# Side-chain swaps in a minibinder against elongation factor P

The binder covered a surface of elongation factor P from Phytoplasma australiense formed mainly by β-strands, where tyrosine, leucine and methionine side chains lay among glutamines and glutamates. All structures and effects described here were computed, not measured.

Target sequence: MINTNDFKTGQTIKFNNQIYQIIEFLHVKPGKGTAFVRSKLRNLRTGSVIDHTFNAGIKLEPALINKIKMQFLYSSQEKYIFMNTQTYEQLEINKDQLKEKLHYLYEGLLVEIIFYNNNEILTISLPDKISLKVTYAEPGVKGDTKTNSFKDATLETGLVIKVPLFINTGEKIIVNTETGLYLSRDNNK

Starting binder, 66 residues: SEEEELGRKMLRMAEFLTRQLTDKFVIKVARKYLKKLRARPIKKNYDEFIRKLRKAQREKEKREAQ

Predicted starting complex, target first:
Amino acid sequence: MINTNDFKTGQTIKFNNQIYQIIEFLHVKPGKGTAFVRSKLRNLRTGSVIDHTFNAGIKLEPALINKIKMQFLYSSQEKYIFMNTQTYEQLEINKDQLKEKLHYLYEGLLVEIIFYNNNEILTISLPDKISLKVTYAEPGVKGDTKTNSFKDATLETGLVIKVPLFINTGEKIIVNTETGLYLSRDNNK
Amino acid sequence: SEEEELGRKMLRMAEFLTRQLTDKFVIKVARKYLKKLRARPIKKNYDEFIRKLRKAQREKEKREAQ
């Protein structure tokens, strides 16, 4: 059991039949009334953040969370095949479980798969930034402005994003996996 | 066909995984079964490649733990 007086950022709890991670908390001791803990909680299944106030000193159920490093191998139809990097055991994940994250998976990508109770996949944690090859970009046109002008580029994963006009087919670029936005060229190949 | 495409993906991935290996014993095992997979890139041979890779990795870890 986790006491609200002993909260630490990053702790995971089962609350209202959901799995939450504590991302912020503040102990409050008013001059009158009972003490309480204002908290920001991230739902690990949905990614949503809620604000919730607990009475001080109550006990909450901890959630058993495992993070396992895995490598994306390939996809076939609607199955995505991952391999544990240490044991070489394979895991199949359906397209529906990956949702928007499938647009960032390239062969060989290292990820963490987050499990609840050693058996339920809660989510897949992508690196914050990844390098993707541009498979098609519209030609840049001389005379266009250097800033605030963007064009569509299709990346090796099928993702279509806005990029600066100077980005060409065949280049590798850095993409933020949370926002889906172009960050920079990848000059390291 | 879909089977041919899957075979190409499995072979490409097996070659990729073999290139990532650093232990000489594991590499030797991987190359043996990669040769069989190249000759006939079917799921049965890919699964065998993966299984033998796992076995070789376990044997390496046993050796290093002593």
């Amino acid at each position: 059991m986790i006491n609200t007086n002993d909260f630490k950022t990053g702790q995971t709890i089962k609350f209202n039949n959901q799995i939450y991670q504590i991302i912020e908390f503040l102990h409050v001791k008013p001059g009158k009334g009972t003490a309480f803990v204002r908290s920001k909680l991230r739902n690990l299944r949905t990614g949503s953040v809620i604000d919730h106030t607990f009475n001080a000193g109550i006990k909450l159920e901890p959630a058993l969370i495992n993070k396992i490093k895995m490598q994306f191998l390939y996809s076939s139809q609607e199955k995505y095949i991952f391999m544990n990097t240490q044991t070489y055991e394979q895991l199949e994940i359906n397209k529906d479980q990956l949702k928007e994250k499938l647009h960032y998976l390239y062969e060989g990508l290292l990820v963490e798969i987050i499990f609840y109770n050693n058996n339920e996949i809660l989510t897949i944690s992508l690196p914050d930034k990844i390098s993707l090859k541009v498979t098609y970009a519209e030609p840049g046109v001389k005379g266009d402005t250097k800033t605030n002008s963007f064009k569509d580029a299709t990346l090796e994963t099928g993702l279509v994003i806005k990029v600066p006009l100077f980005i060409n087919t065949g280049e590798k670029i850095i993409v933020n996996t949370e926002t889906g936005l172009y960050l920079s060229r990848d000059n390291n190949k | 066909s879909e089977e041919e495409e899957l075979g190409r993906k499995m072979l490409r991935m097996a070659e990729f995984l073999t290139r990532q290996l650093t232990d000489k014993f594991v590499i030797k095992v991987a190359r043996k079964y990669l040769k069989k997979l190249r000759a006939r890139p079917i799921k049965k041979n890919y699964d065998e490649f993966i299984r033998k890779l796992r076995k070789a990795q376990r044997e390496k870890e046993k050796r290093e733990a002593q």

The binder faced this surface with helices 1 and 3. Each step made one swap in the running best and was compared with it.

## 1. F16E

Binder F16, in helix 1, rested against target G108 and was replaced by glutamate. The swap was predicted to impair binding, and the starting design remained the running best. No reliable pose emerged. Glycine leaves backbone exposed for a flat ring to cover, a role that probably suited a carboxylate poorly.

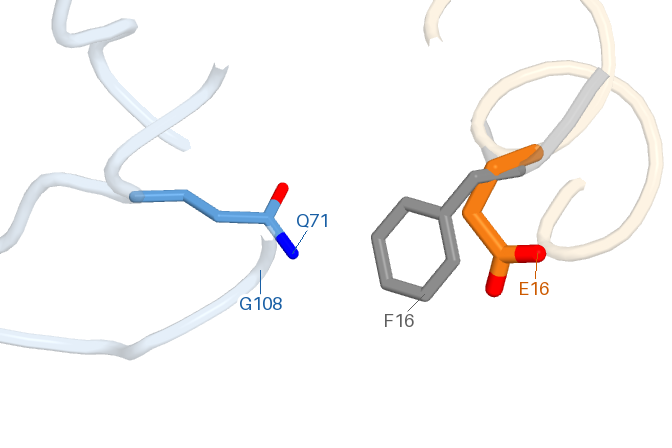
F16E near target Q71 and G108, with the old side chain in gray, the new one in orange and target residues in blue. In every panel, a dashed line is a polar contact in that particular model; a bond that most other predictions lack is treated as absent in the text.

## 2. L53Q

In helix 3, glutamine replaced binder L53, which lay against target Y88. The calculation strongly disfavored the swap, and it was dropped. The variant could not be placed with confidence. Although similar to leucine in size, glutamine is polar and presumably made a poorer partner for the aromatic ring.

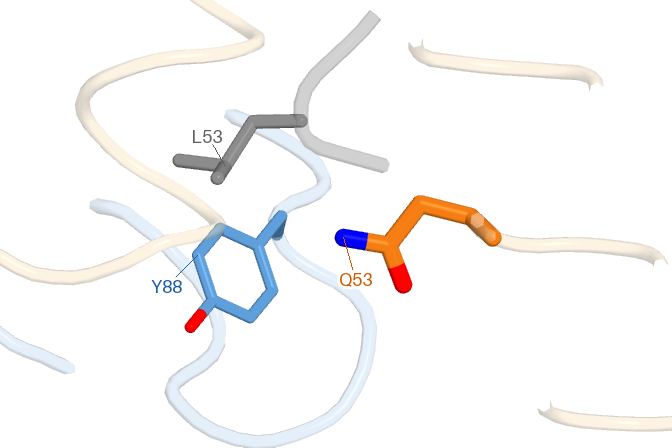
L53Q beside target Y88, with the variant laid onto the earlier design's pose.

## 3. R12W

Binder R12, in helix 1, formed a salt bridge with target E107 and was changed to tryptophan. Binding was predicted to be greatly impaired, so arginine stayed. The modelled complex was uncertain, but a neutral indole cannot pair charges with glutamate, which may explain the loss.

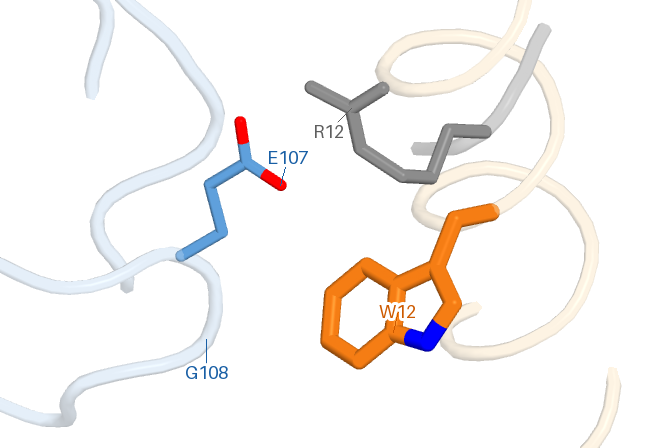
R12W with target E107 and G108.

## 4. I50N

Asparagine took the place of binder I50, a helix 3 residue in contact with target Q90. This swap was disfavored by the calculation and set aside. No dependable pose was obtained. An amide could in principle hydrogen-bond to glutamine, but the loss of nonpolar surface may have mattered more.

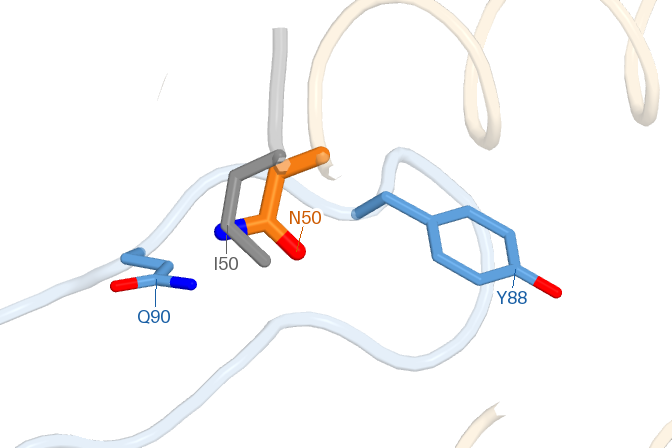
I50N with target Y88 and Q90.

## 5. E61R

Binder E61, late in helix 3, only grazed target Q86, and a swap to arginine reversed its charge. Predicted binding was essentially unchanged, and the swap was not kept. R61 hydrogen-bonded to the backbone of target Q86, and binder Q57 gained a hydrogen bond to target Y88. Such peripheral bonds may have done little more than replace bonds to water.

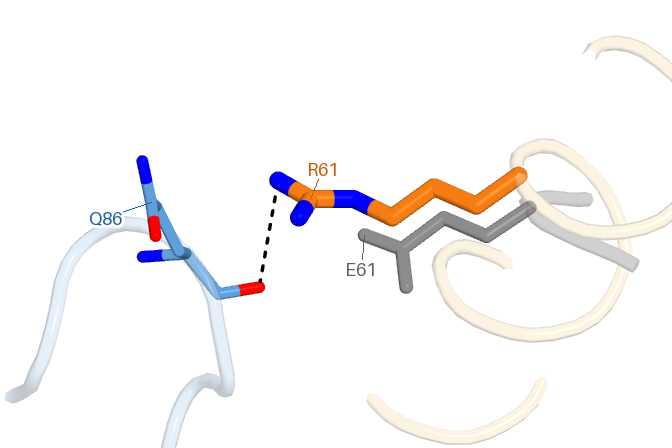
E61R beside target Q86.

## 6. Q57W

Binder Q57, in helix 3, leaned on target Y88 and was exchanged for tryptophan. The calculation had no clear preference, leaving the running best as it was. W57 maintained the contact and added a hydrogen bond to the backbone of target Q86. The site appeared to have room for a large ring without rewarding it.

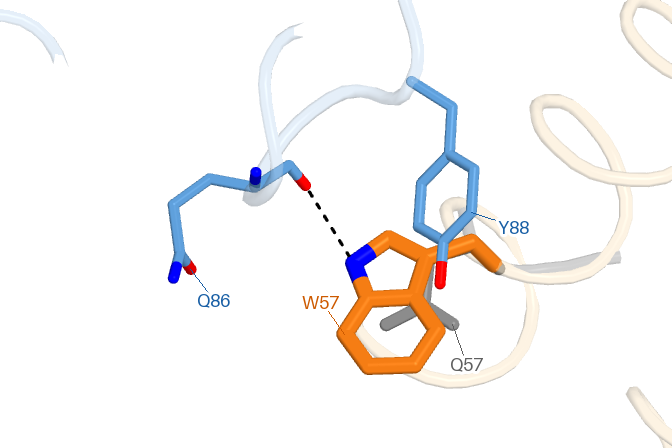
Q57W with target Q86 and Y88.

## 7. L53V

This step shortened binder L53, the helix 3 leucine against target Y88, to valine. The swap was predicted to impair binding and was discarded. Its pose was uncertain. Valine is nonpolar but has less reach and suits helices less well. Together with L53Q, this suggested that both length and hydrophobicity mattered.

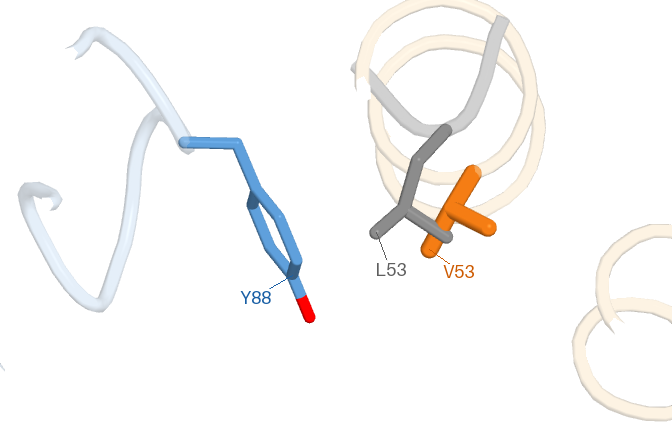
L53V beside target Y88.

## 8. I50M

Methionine replaced binder I50, which touched target Q90 from helix 3. The calculation strongly favored this variant, and it became the running best. M50 likewise lay against target Q90, so the contacts alone did not explain the gain. A flexible, unbranched nonpolar chain may have fitted the strand surface more closely, and methionine also tends to suit helices.

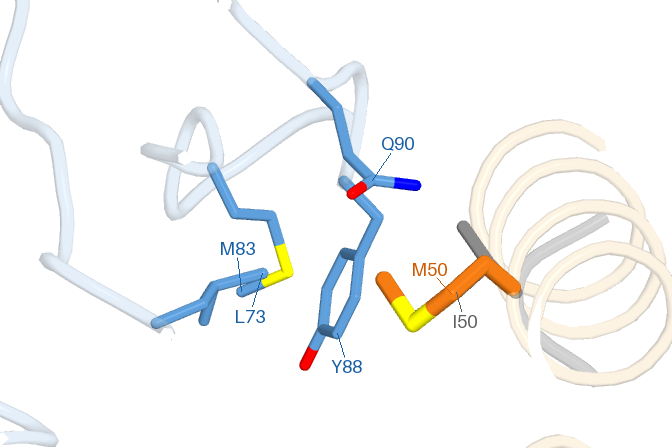
I50M with target L73, M83, Y88 and Q90.

## 9. L17I

With M50 in place, binder L17 in helix 1, which contacted target L73 and M83, was changed to isoleucine. The swap was predicted to improve binding and was carried forward. I17 retained those partners and also reached target Y88. Elsewhere, binder F16 gained contact with target Q71, and binder Y46 formed a hydrogen bond to target Q90. Moving the side chain's branch point may have let the helices settle more snugly.

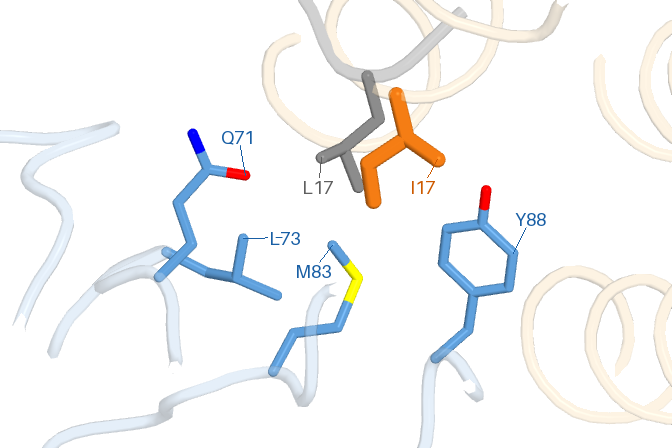
L17I with target Q71, L73, M83 and Y88.

## 10. M13F

Binder M13, in helix 1, lay against target L73, Y74 and E107 in the running best and was replaced by phenylalanine. A large impairment of binding was predicted, and the swap was dropped. No trustworthy pose resulted. The rigid ring was possibly too bulky for the space between helix and target.

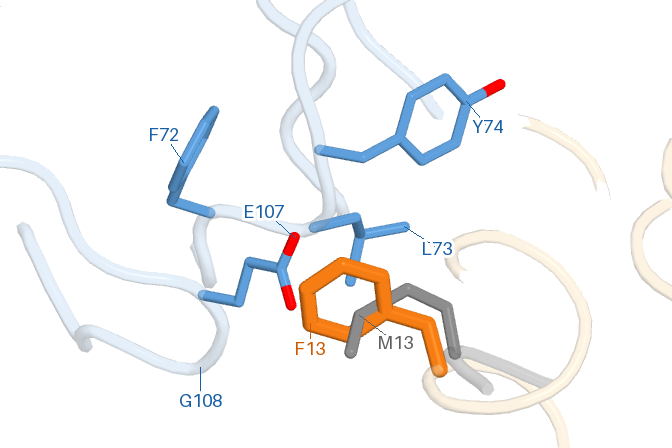
M13F with target F72, L73, Y74, E107 and G108.

## 11. R54P

Proline was substituted for binder R54, which ran alongside target Y88 and E89 from helix 3. The calculation heavily disfavored it, so arginine remained. The binder's placement was uncertain. Proline lacks the backbone hydrogen-bond donor that a helix needs, and it probably distorted helix 3 while also removing a long contacting side chain.

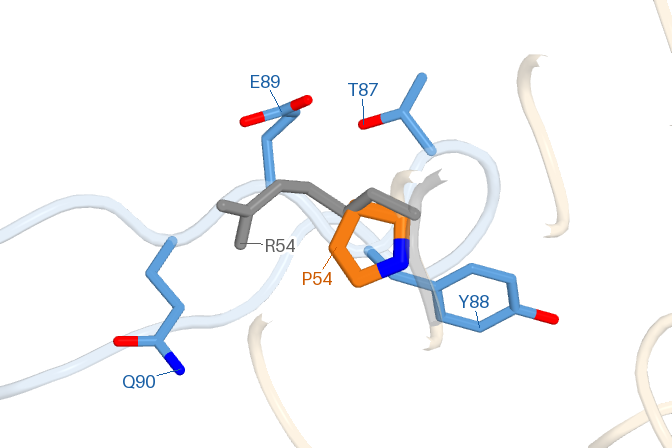
R54P with target T87, Y88, E89 and Q90.

## 12. M50L

Binder M50, which in the running best touched target M83, Y88 and Q90, was changed to leucine. The swap was predicted to impair binding severely and was not adopted. L50 reached only target Q90, and binder I17 lost contact with target L73. Hydrophobicity alone thus seemed insufficient: leucine, branched like the original isoleucine, probably could not match methionine's reach and fit.

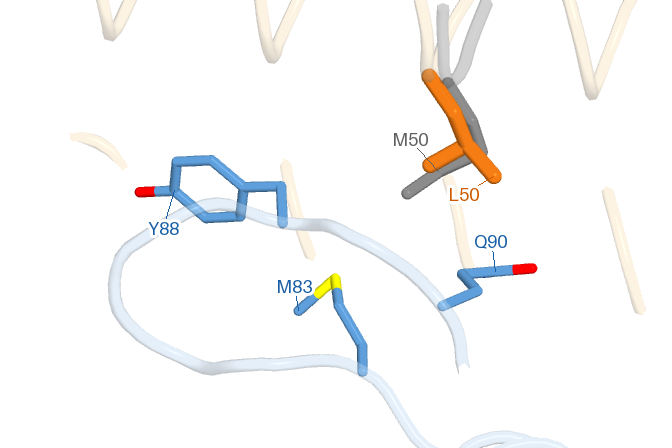
M50L with target M83, Y88 and Q90.

## 13. R54D

Aspartate replaced binder R54, the helix 3 neighbor of target Y88 and E89. This variant was strongly disfavored by the calculation and discarded. It gave no reliable pose. A short acidic side chain would likely lose the packing and repel target E89. As with proline, a weakened helix may have contributed.

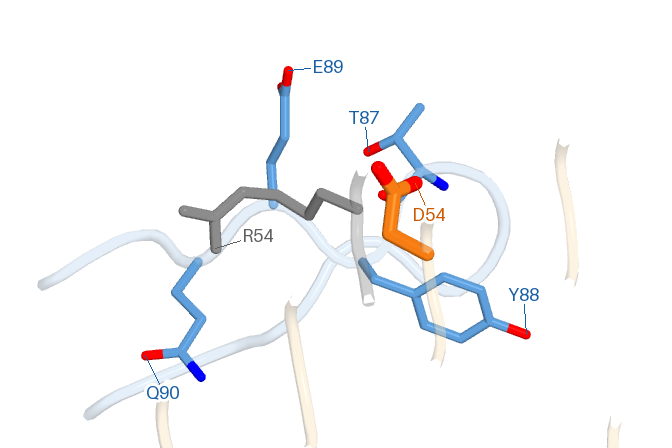
R54D with target T87, Y88, E89 and Q90.

## 14. R12L

Binder R12, the helix 1 salt-bridge partner of target E107, was swapped for leucine. Predicted binding was greatly impaired, and the running best stood. L12 made no consistent contact with the target, and binder K9 no longer rested on target Y74. Since tryptophan had also fared badly, the missing charge pair was the likeliest common cause.

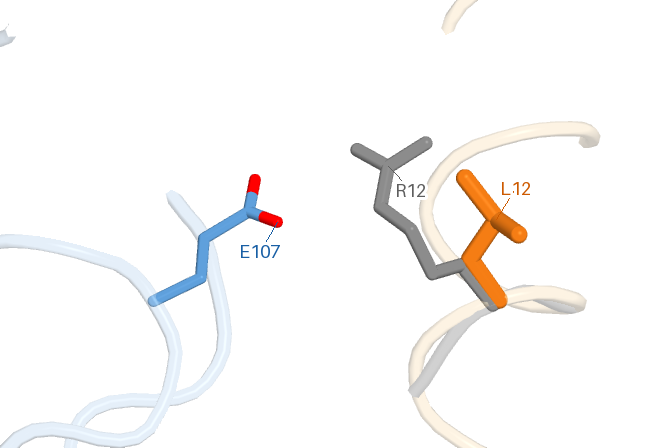
R12L beside target E107.

## 15. M50R

Binder M50, set against target M83, Y88 and Q90, was exchanged for arginine. The calculation disfavored the swap by a wide margin, and methionine was retained. The complex could not be modelled confidently. Arginine is also long and flexible, but its charged end was probably costly to bury in this largely nonpolar site.

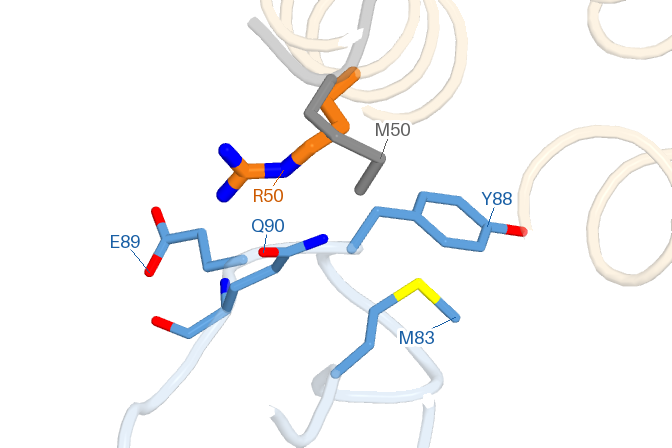
M50R with target M83, Y88, E89 and Q90.

## 16. Q20L

Binder Q20, at the end of helix 1, brushed target Q71 and was changed to leucine. The swap was predicted to impair binding sharply and was left behind. L20 touched the same residue just as lightly, so the contacts did not account for the effect. One possibility was that the site needed a side chain able to hydrogen-bond.

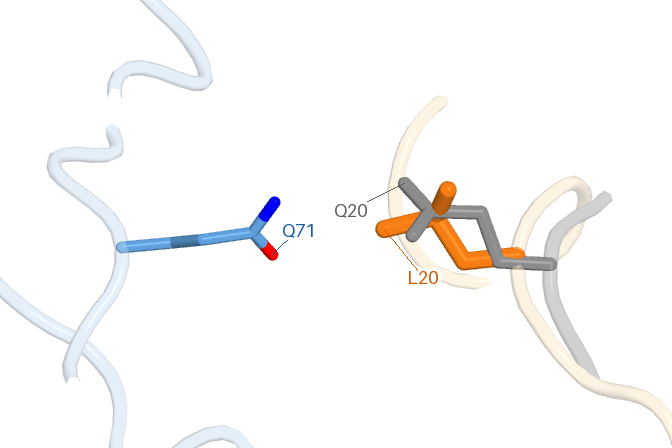
Q20L beside target Q71.

## 17. M13A

Alanine replaced binder M13, which contacted target L73, Y74 and E107 from helix 1. The calculation favored the swap, and it joined the running best. A13 only skimmed target L73 and Y74, so added contact was not the explanation. Taken with M13F, the result suggested a tight space in which a small, helix-favoring residue relieved crowding.

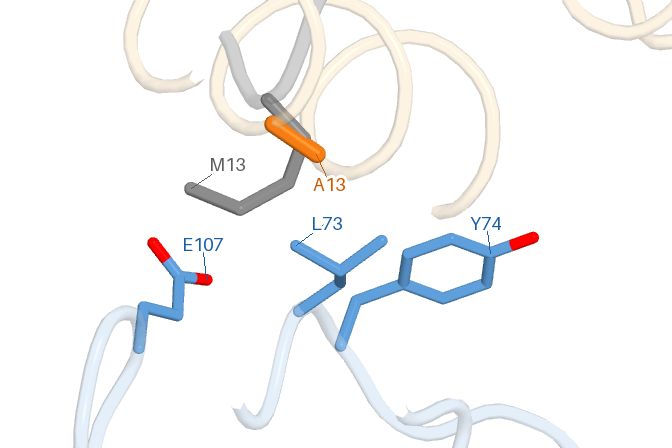
M13A with target L73, Y74 and E107.

## The final design

The best design overall carried M13A, L17I and I50M. It was strongly favored over the start by the calculation, and its interface was predicted with confidence.

Final sequence: SEEEELGRKMLRAAEFITRQLTDKFVIKVARKYLKKLRARPIKKNYDEFMRKLRKAQREKEKREAQ

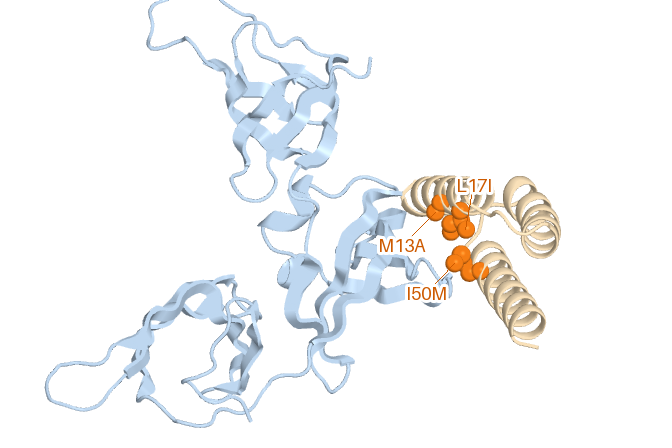
The whole final complex, with the target in pale blue, the binder in pale orange and side chains that differ from the start as orange spheres.

## What the target wanted from a binder

The predictions favored closely fitted nonpolar side chains over the target's strands. These were isoleucine at binder position 17 against target L73 and M83, methionine at binder position 50 against target M83 and Q90, and leucine at binder position 53 against target Y88. At binder position 13, small alanine did best. Binder F16 covered target Q71 and G108, while binder L6, K9, M10 and Y46, none of which was varied, gathered around target Y74.

Around this core, the predictions favored keeping polar partners. In the final model, binder R12 and R54 formed salt bridges with target E107 and E89, respectively, and binder Q20 hydrogen-bonded to target Q71. Extra hydrogen bonds from binder positions 57 and 61 brought no clear benefit.

On the binder, the predictions argued against polar or charged replacements at positions 16, 50 and 53, a branched chain at 50, a shorter one at 53 and a bulky ring at 13. They also disfavored nonpolar replacements at 12 and 20, and aspartate or proline at 54.